A nanobody against a gammaproteobacterial carboxyltransferase domain-containing protein

Target sequence: MKPRIEVVAIDCLMLRLFDDIAESNMPWMLAASERLRASFAGQLIDLVPSYTTLMVHYDLLALSPAQARELINQALTGLQP

Starting nanobody (VHH): EVQLVESGGGTVQPGGSLRLSCEVSGTSFRLELMGWDRQAPGKQRELVATITSDGSTYYADSVKGRFAISRDKDKNTVYLEMNNLKPEDTAVYYCDVFYKEGGSIDLGDSWGQGTQVTVSS

Predicted complex (target, then binder):
């Protein structure tokens, strides 16, 4: 797993966890989703998982883009499937 | 890697104006998202304004209508025009950028060292 972050919109970051679709990704995607919801808490507008990515839509009233990236990094620290 | 140089801070009276600049330098990079945060003594850092490479902008409610963010794409410079300044605008203002380096698919980020804005009554 090589996490990468992309800017999608002013208040939306795409977290890419995997390059290829595989059934073995699902436990990781679920674990990451749970961690992200906990890390962002009430400052998350929406979290949209896909096969290899998680789109993180967050509240710019509460978080700057730099703070959002920090919360993503924290959520991925020590991640287990 | 990129380097940021913030400038334009200073002391003004209430109702005054300042223009902050953030010049970004480095080798083979493309800015994706740029913005200004601020932090007053004893307070948490808060977002002031953000602009994307395609020109979308966002402003905190407390500065909307008084501040304007812009960029000069040719100079890799981000500006914050601050008008009708109030004592509550007193803070250290930080420029932040998200960028991609040539050939890299990973998003990089950098913060400036900050520039002081003081609005004294």
């Amino acid at each position: 797993m090589k996490p990468r972050i992309e800017v999608v919109a002013i208040d939306c970051l795409m977290l890419r966890l995997f390059d290829d679709i595989a059934e073995s990704n699902m436990p990781w995607m679920l674990a990451a989703s749970e961690r992200l919801r906990a890390s962002f808490a009430g400052q998350l507008i929406d979290l949209v998982p896909s096969y290899t990515t998680l789109m993180v839509h967050y509240d710019l009233l509460a978080l700057s883009p730099a703070q959002a990236r920090e919360l993503i990094n924290q959520a991925l620290t020590g991640l287990q499937p | 890697e990129v380097q940021l140089v913030e400038s334009g801070g200073g002391t003004v009276q209430p109702g005054g104006s300042l223009r902050l600049s953030c010049e970004v330098s480095g080798t083979s990079f493309r800015l994706e998202l740029m913005g200004w945060d601020r932090q007053a003594p004893g307070k948490q850092r808060e977002l002031v304004a953000t602009i994307t490479s395609d020109g979308s902008t966002y402003y905190a409610d407390s500065v909307k209508g008084r501040f304007a963010i812009s960029r000069d794409k040719d100079k890799n410079t981000v500006y914050l025009e601050m008008n009708n300044l109030k004592p509550e605008d007193t803070a250290v203002y930080y420029c932040d950028v998200f960028y991609k380096e040539g050939g890299s698919i990973d998003l990089g980020d950098s913060w400036g060292q900050g520039t002081q804005v003081t609005v004294s009554s």

The site on this carboxyltransferase domain-containing protein combines strand residues (Arg4, Ile5, Val7, Leu13), loop residues (including Ile10, Leu60, Leu61 and Ser64) and a helical face running from Pro65 to Leu76. At the outset, the nanobody's CDR1 lies against target Val7, Ile10 and Pro65, its CDR2 covers Ile10, and its CDR3 reaches both strand and helix. Each chain is numbered sequentially, without antibody-specific numbering.

All structures and binding outcomes here are computer predictions, not measurements. Every mutation is in the nanobody, and each variant is built from and compared with the current lead, initially the starting design.

1. What happens with I51L/F98L/D109G, spanning CDR2 and CDR3? Result: predicted binding is essentially unchanged, and the starting design stays. Leu98 covers the same target residues as Phe98: Val7, Pro65, Ala66 and Arg69. Gly109 gives up the salt bridge to target Arg69, Leu51 loses a marginal contact with target Ile10, and nanobody Tyr58 picks up target Leu61. Either these changes matter little here or they offset one another.

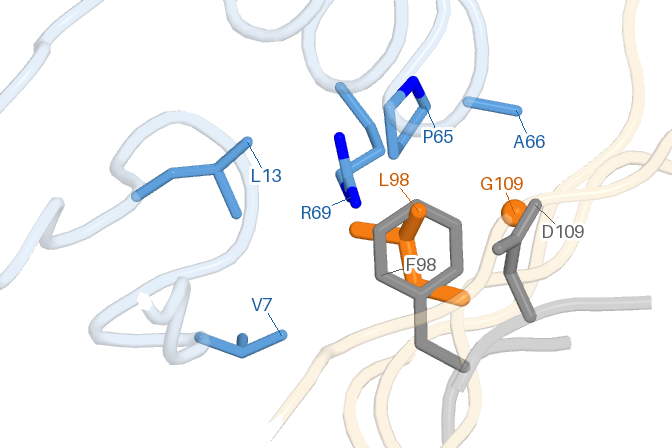
F98L and D109G beside target Val7, Leu13, Pro65, Ala66 and Arg69, with old side chains gray, new ones orange and target residues blue. These views use one predicted model apiece and draw its polar contacts as dashes; some don't hold up in repeat predictions, and the text doesn't count them.

2. How does T52D, in CDR2, fare? Result: it is predicted to bind far worse and is dropped. Thr52 rests against target Ile10, whereas the aspartate variant cannot be placed reliably on the target. A likely reason is that a carboxylate pressed against a hydrocarbon side chain sheds water without gaining a polar partner.

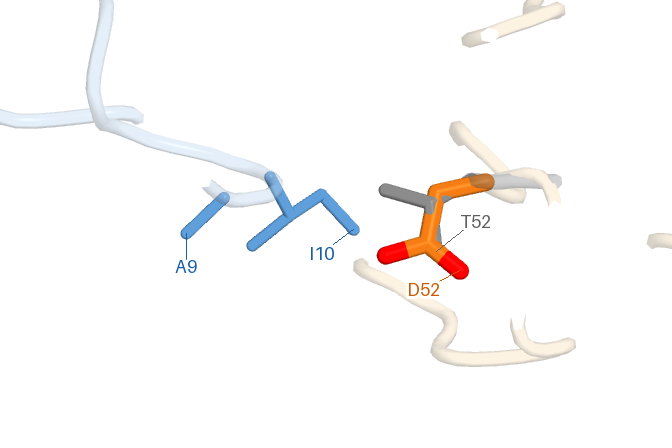
T52D overlaid on the lead's pose, near target Ala9 and Ile10.

3. What about T57I in CDR2 together with G108A in CDR3? Result: the pair is predicted to strengthen binding and becomes the current lead. Ile57, like the threonine, only grazes target Ile10. Position 108 goes from brushing target Arg69 to forming a backbone hydrogen bond with it. That arginine also gains a salt bridge from nanobody Asp96 and a backbone hydrogen bond from Val97, while losing one from Leu107; Phe98 leaves target Ala66. Alanine may steady the loop by restricting its backbone, though neither mutation is tested alone.

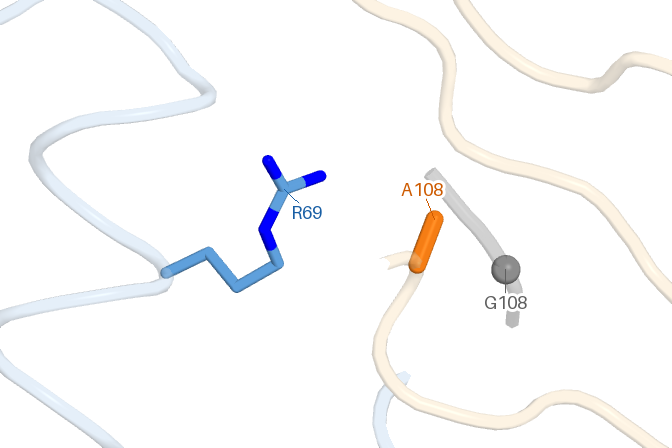
G108A beside target Arg69.

4. Where does D96G/F98L, both in CDR3, take the design? Result: the modelled interaction gets much weaker, with no dependable pose, and the lead stands. Asp96 touches target Ala66 and pairs with Arg69, while Phe98 spreads over target Ile5, Val7, Leu13, Pro65 and Arg69. Since Leu98 is tolerated in variant 1, the cause may be a more flexible loop base with glycine, or the two mutations together.

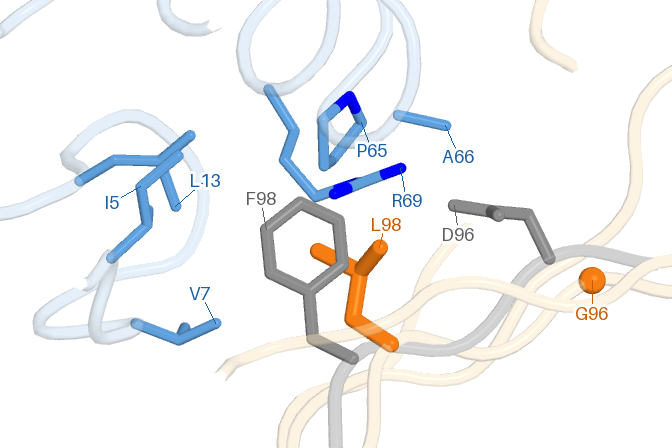
D96G and F98L near target Ile5, Val7, Leu13, Pro65, Ala66 and Arg69.

5. What does L107Y do in CDR3? Result: it underperforms in silico and is set aside. Leu107 sits against Ile5 on the target strand, but Tyr107 lies on the helix at Ala66 and Arg69. Nanobody Asp96 loses both of those target residues, and Val97 loses its hydrogen bond to Arg69. The larger ring appears to relocate at the expense of its neighbours.

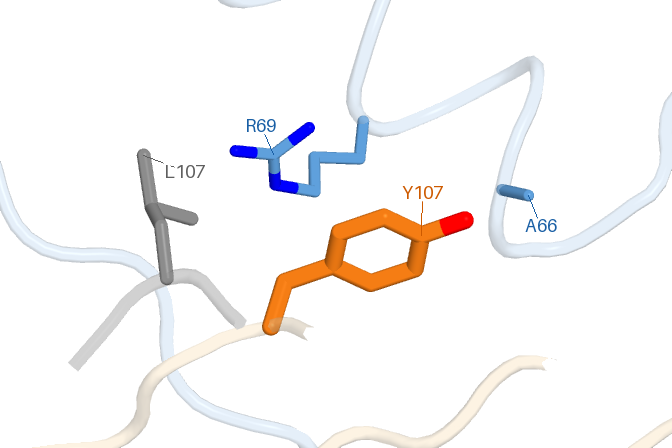
L107Y beside target Ala66 and Arg69, with the lead overlaid on the variant's pose.

6. How does Y58F/A108V, in CDR2 and CDR3, compare? Result: predicted binding is reduced, so the lead is retained. Phe58 keeps target Ile10 and Leu60 and adds Leu61, and nanobody Phe98 and Leu107 also gain packing. However, Val108 loses the backbone hydrogen bond to target Arg69, and the bonds from Asp96 and Val97 go too. Branched valine may distort the loop, costing more than the added packing returns, but Y58F could share responsibility.

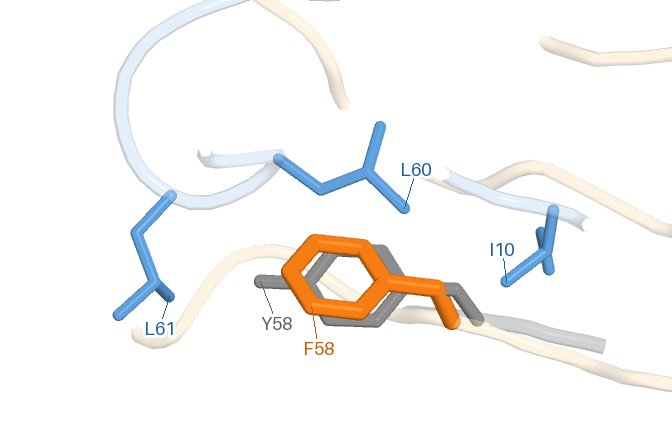
Y58F beside target Ile10, Leu60 and Leu61.

7. What follows from L33Y in CDR1? Result: this variant is predicted to bind much worse and is not kept. Leu33 fits against target Val7 and Pro65, and with tyrosine no convincing complex emerges. This nonpolar spot probably lacks room for a long ring ending in a hydroxyl.

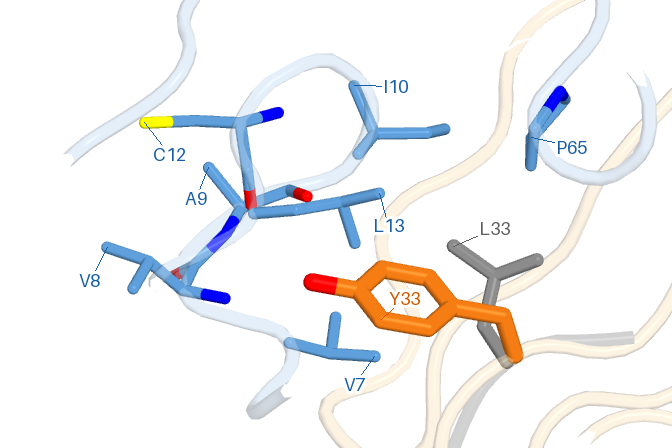
L33Y overlaid on the lead's pose, among target Val7 through Ile10, Cys12, Leu13 and Pro65.

8. And D106R, in CDR3? Result: predicted binding is sharply reduced, leaving the lead in place. Asp106 makes only glancing contact with target Arg4, yet the arginine variant has no reliable pose. Repulsion is a plausible explanation, since the mutation brings positive charge to a loop that faces target Arg4 and Arg69.

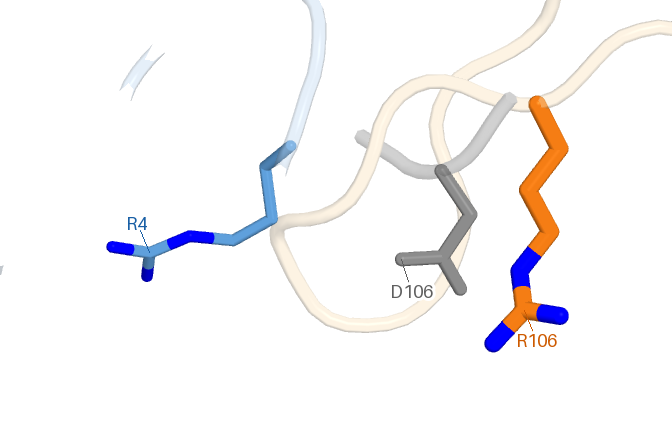
D106R overlaid on the lead's pose, near target Arg4.

9. What comes of T52V/D96L/S110V, across CDR2 and CDR3? Result: it underperforms badly in silico and is discarded. In the lead, Thr52 meets target Ile10, Asp96 pairs with target Arg69, and Ser110 skims that same arginine. All become hydrocarbon side chains, and the binding position turns uncertain. Less polar surroundings may suit Arg69 poorly, although the individual effects cannot be separated.

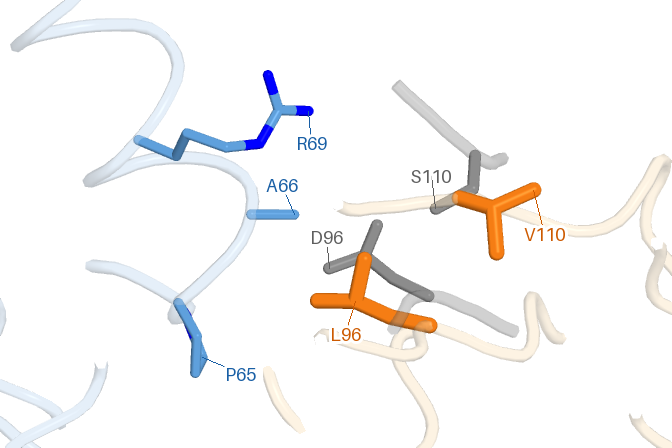
D96L and S110V near target Pro65, Ala66 and Arg69.

10. How does the design respond to Y58W in CDR2 with F98P in CDR3? Result: the combination is predicted to weaken binding greatly, and the lead holds. Tyr58 covers target Ile10 and Leu60, and Phe98 spans the target's strands and helix; the variant finds no trustworthy pose. Proline removes both the broad ring and a backbone hydrogen-bond donor, while tryptophan adds bulk. Either could be disruptive.

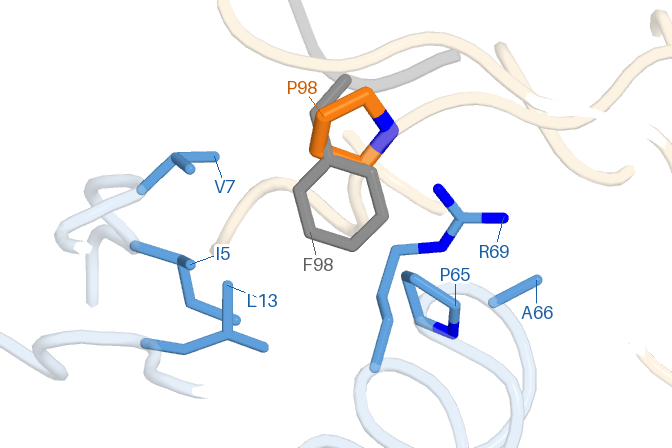
F98P overlaid on the lead's pose, near target Ile5, Val7, Leu13, Pro65, Ala66 and Arg69.

11. What is the effect of L33F/F98L/L107F, in CDR1 and CDR3? Result: the modelled interaction becomes far weaker, and the mutations are left behind. The nanobody shifts on the target. Phe33 adds target Ala9 and Ile10, but Leu98 withdraws from Ile5, Val7 and Leu13, and Phe107 moves from Ile5 to the helix, much as Tyr107 does. Nanobody Ser104 and Ile105 make new hydrogen bonds, while Asp37 loses its bond to target Ser64, and Asp96 and Val97 lose theirs to Arg69. The new contacts apparently cannot replace the earlier fit.

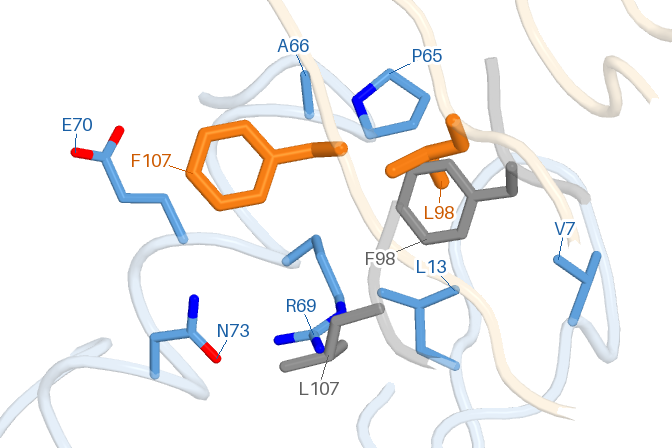
F98L and L107F near target Val7, Leu13, Pro65, Ala66, Arg69, Glu70 and Asn73.

12. What happens with T50Y in CDR2? Result: it outperforms the current lead in silico and replaces it. Thr50 touches target Ile10, whereas Tyr50 reaches Pro65 at the start of the target helix. Nanobody Ile105 also gains contact with target Val7. Aromatic rings pack well against proline, which may explain the benefit of this single mutation.

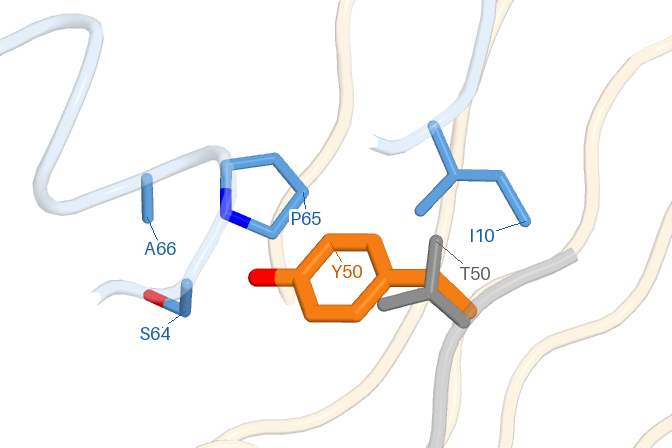
T50Y near target Ile10, Ser64, Pro65 and Ala66.

13. How does Y50T/T52L, both in CDR2, fare? Result: it is predicted to bind worse, so Tyr50 and Thr52 stay. Position 50 retreats from target Pro65 to Ile10, and Leu52 adds Ala9 to its Ile10 contact. Nanobody Leu47 gains target Leu60, and Asp109 forms a salt bridge with target Arg69. Losing the tyrosine could account for the decline, leaving the effect of Leu52 uncertain.

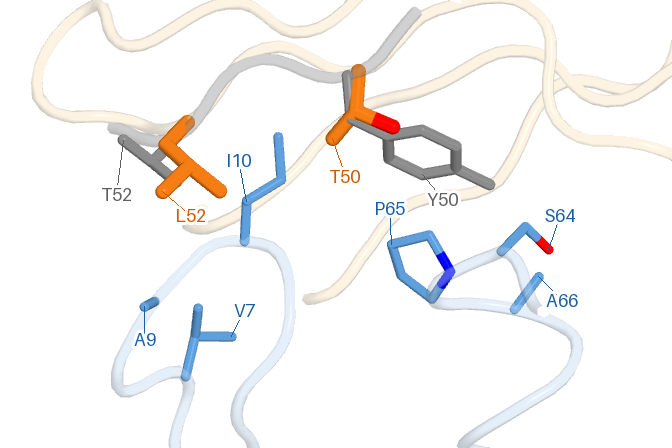
Y50T and T52L near target Val7, Ala9, Ile10, Ser64, Pro65 and Ala66.

14. What about Y50T/S56T, again in CDR2? Result: predicted binding is greatly reduced, and the lead is unchanged. Thr50 again trades target Pro65 for Ile10, and nanobody Ile105 loses target Val7. Thr56 packs against target Ile10, which serine only brushes. The drop exceeds the earlier gain from T50Y, suggesting that Thr56 also costs something, though the contacts do not show why.

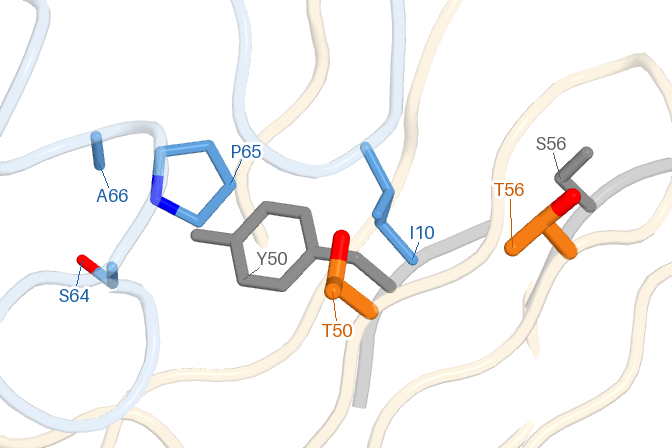
Y50T and S56T near target Ile10, Ser64, Pro65 and Ala66.

15. Where does Y50V/S104A/L107F, in CDR2 and CDR3, leave things? Result: it is predicted to bind far worse and is not carried forward. In the lead, Tyr50 meets target Pro65, Ser104 meets Arg4, and Leu107 lies against Ile5 and Asn73, hydrogen-bonding to the latter through the backbone. The variant has no well-defined pose. Losing the ring at 50 and adding one at 107 both echo earlier setbacks, but no single mutation can be blamed.

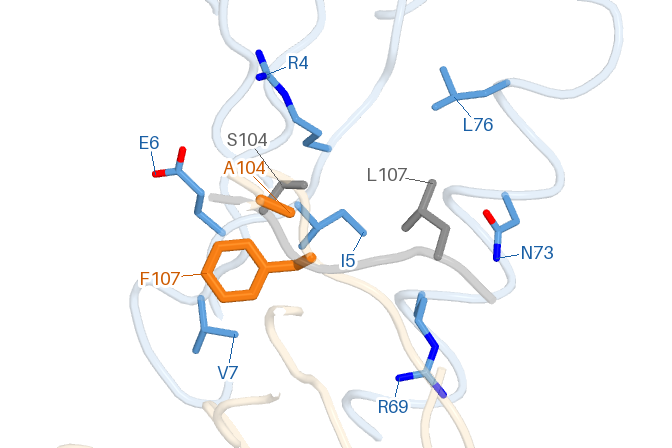
S104A and L107F overlaid on the lead's pose, near target Arg4 through Val7, Arg69, Asn73 and Leu76.

16. What does S28N/D96S/Y99A do across CDR1 and CDR3? Result: predicted binding is improved, and this becomes the current lead. Positions 28 and 99 have no consistent target contact before or after. Ser96 surrenders the salt bridge to target Arg69, but nanobody Asp109 forms one, and Asp106 adds a backbone hydrogen bond to the arginine. Phe98 regains target Ala66 as Ile105 leaves Val7. CDR3 seems to resettle through the combined changes. Evidently Asp96 is replaceable, so its lost charge alone may not explain variants 4 and 9.

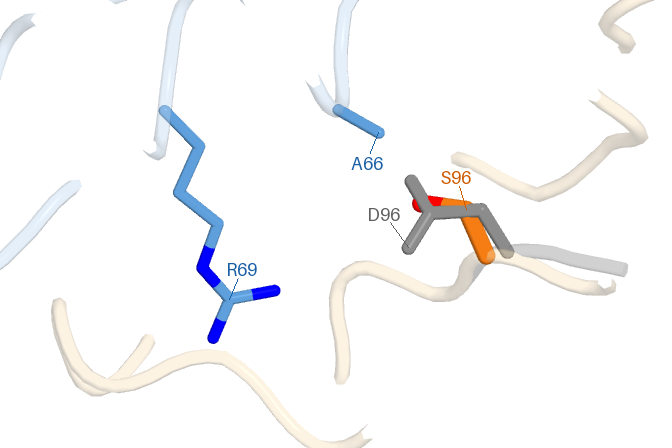
D96S beside target Ala66 and Arg69.

17. How does E32R/S96R/L107I, in CDR1 and CDR3, compare? Result: the modelled interaction gets much weaker, with no credible pose, and the lead remains. In that lead, Glu32 touches target Val7, Ser96 grazes Ala66, and Leu107 nestles among Pro3, Ile5, Ile72 and Asn73 while its backbone bonds to Arg69. Added positive charge may repel the target's arginines, and isoleucine's branching near the backbone may spoil the fit. Their contributions remain unresolved.

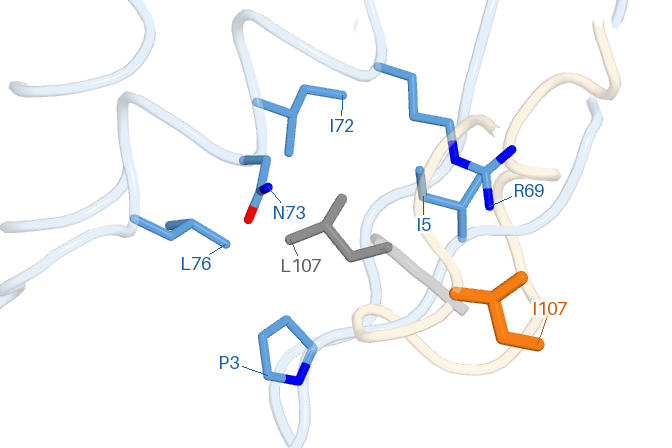
L107I overlaid on the lead's pose, near target Pro3, Ile5, Arg69, Ile72, Asn73 and Leu76.

The best design overall is variant 16, carrying S28N/T50Y/T57I/D96S/Y99A/G108A. It is predicted to bind far better than the starting nanobody, and its interface is modelled with confidence.

Final sequence: EVQLVESGGGTVQPGGSLRLSCEVSGTNFRLELMGWDRQAPGKQRELVAYITSDGSIYYADSVKGRFAISRDKDKNTVYLEMNNLKPEDTAVYYCSVFAKEGGSIDLADSWGQGTQVTVSS

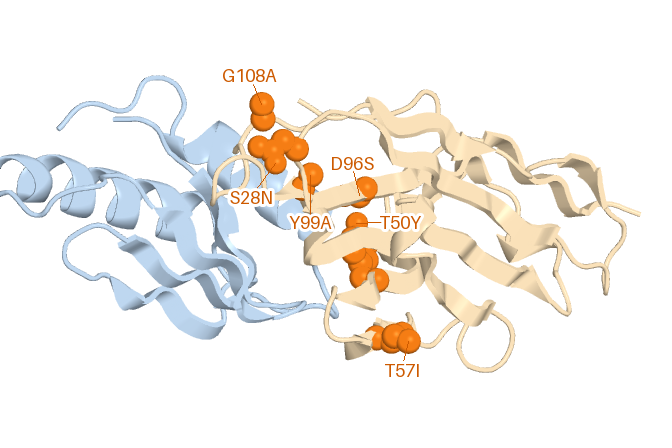
The final complex, with the target pale blue, the nanobody pale orange and side chains that differ from the start as orange spheres.

What does this target want from a binder? The predictions favor a CDR3 that surrounds target Arg69 with polar partners: here the backbones of Val97, Asp106, Leu107 and Ala108, plus an acidic side chain at 109. The salt bridge can also come from position 96. Small residues, Ser96 and Ala108, suit the best arrangement, though each arrives alongside other mutations.

They also favor closely fitted nonpolar packing: nanobody Leu33 on target Val7 and Pro65, Phe98 between strands and helix, and Leu107 between Ile5 and Ile72. Leucine at 98 is tolerated in only one of the combinations tried. An aromatic ring at 50, facing target Pro65, is the one gain traced to a single mutation. Uncharged Thr52 and Tyr58 cover target Ile10, while framework Asp37 hydrogen-bonds to target Ser64.

The predictions argue against aromatic bulk at nanobody positions 33 and 107, negative charge at 52, and added positive charge near the target's arginines, most clearly at 106. Extra packing is not expected to help when it disrupts the bonds around target Arg69.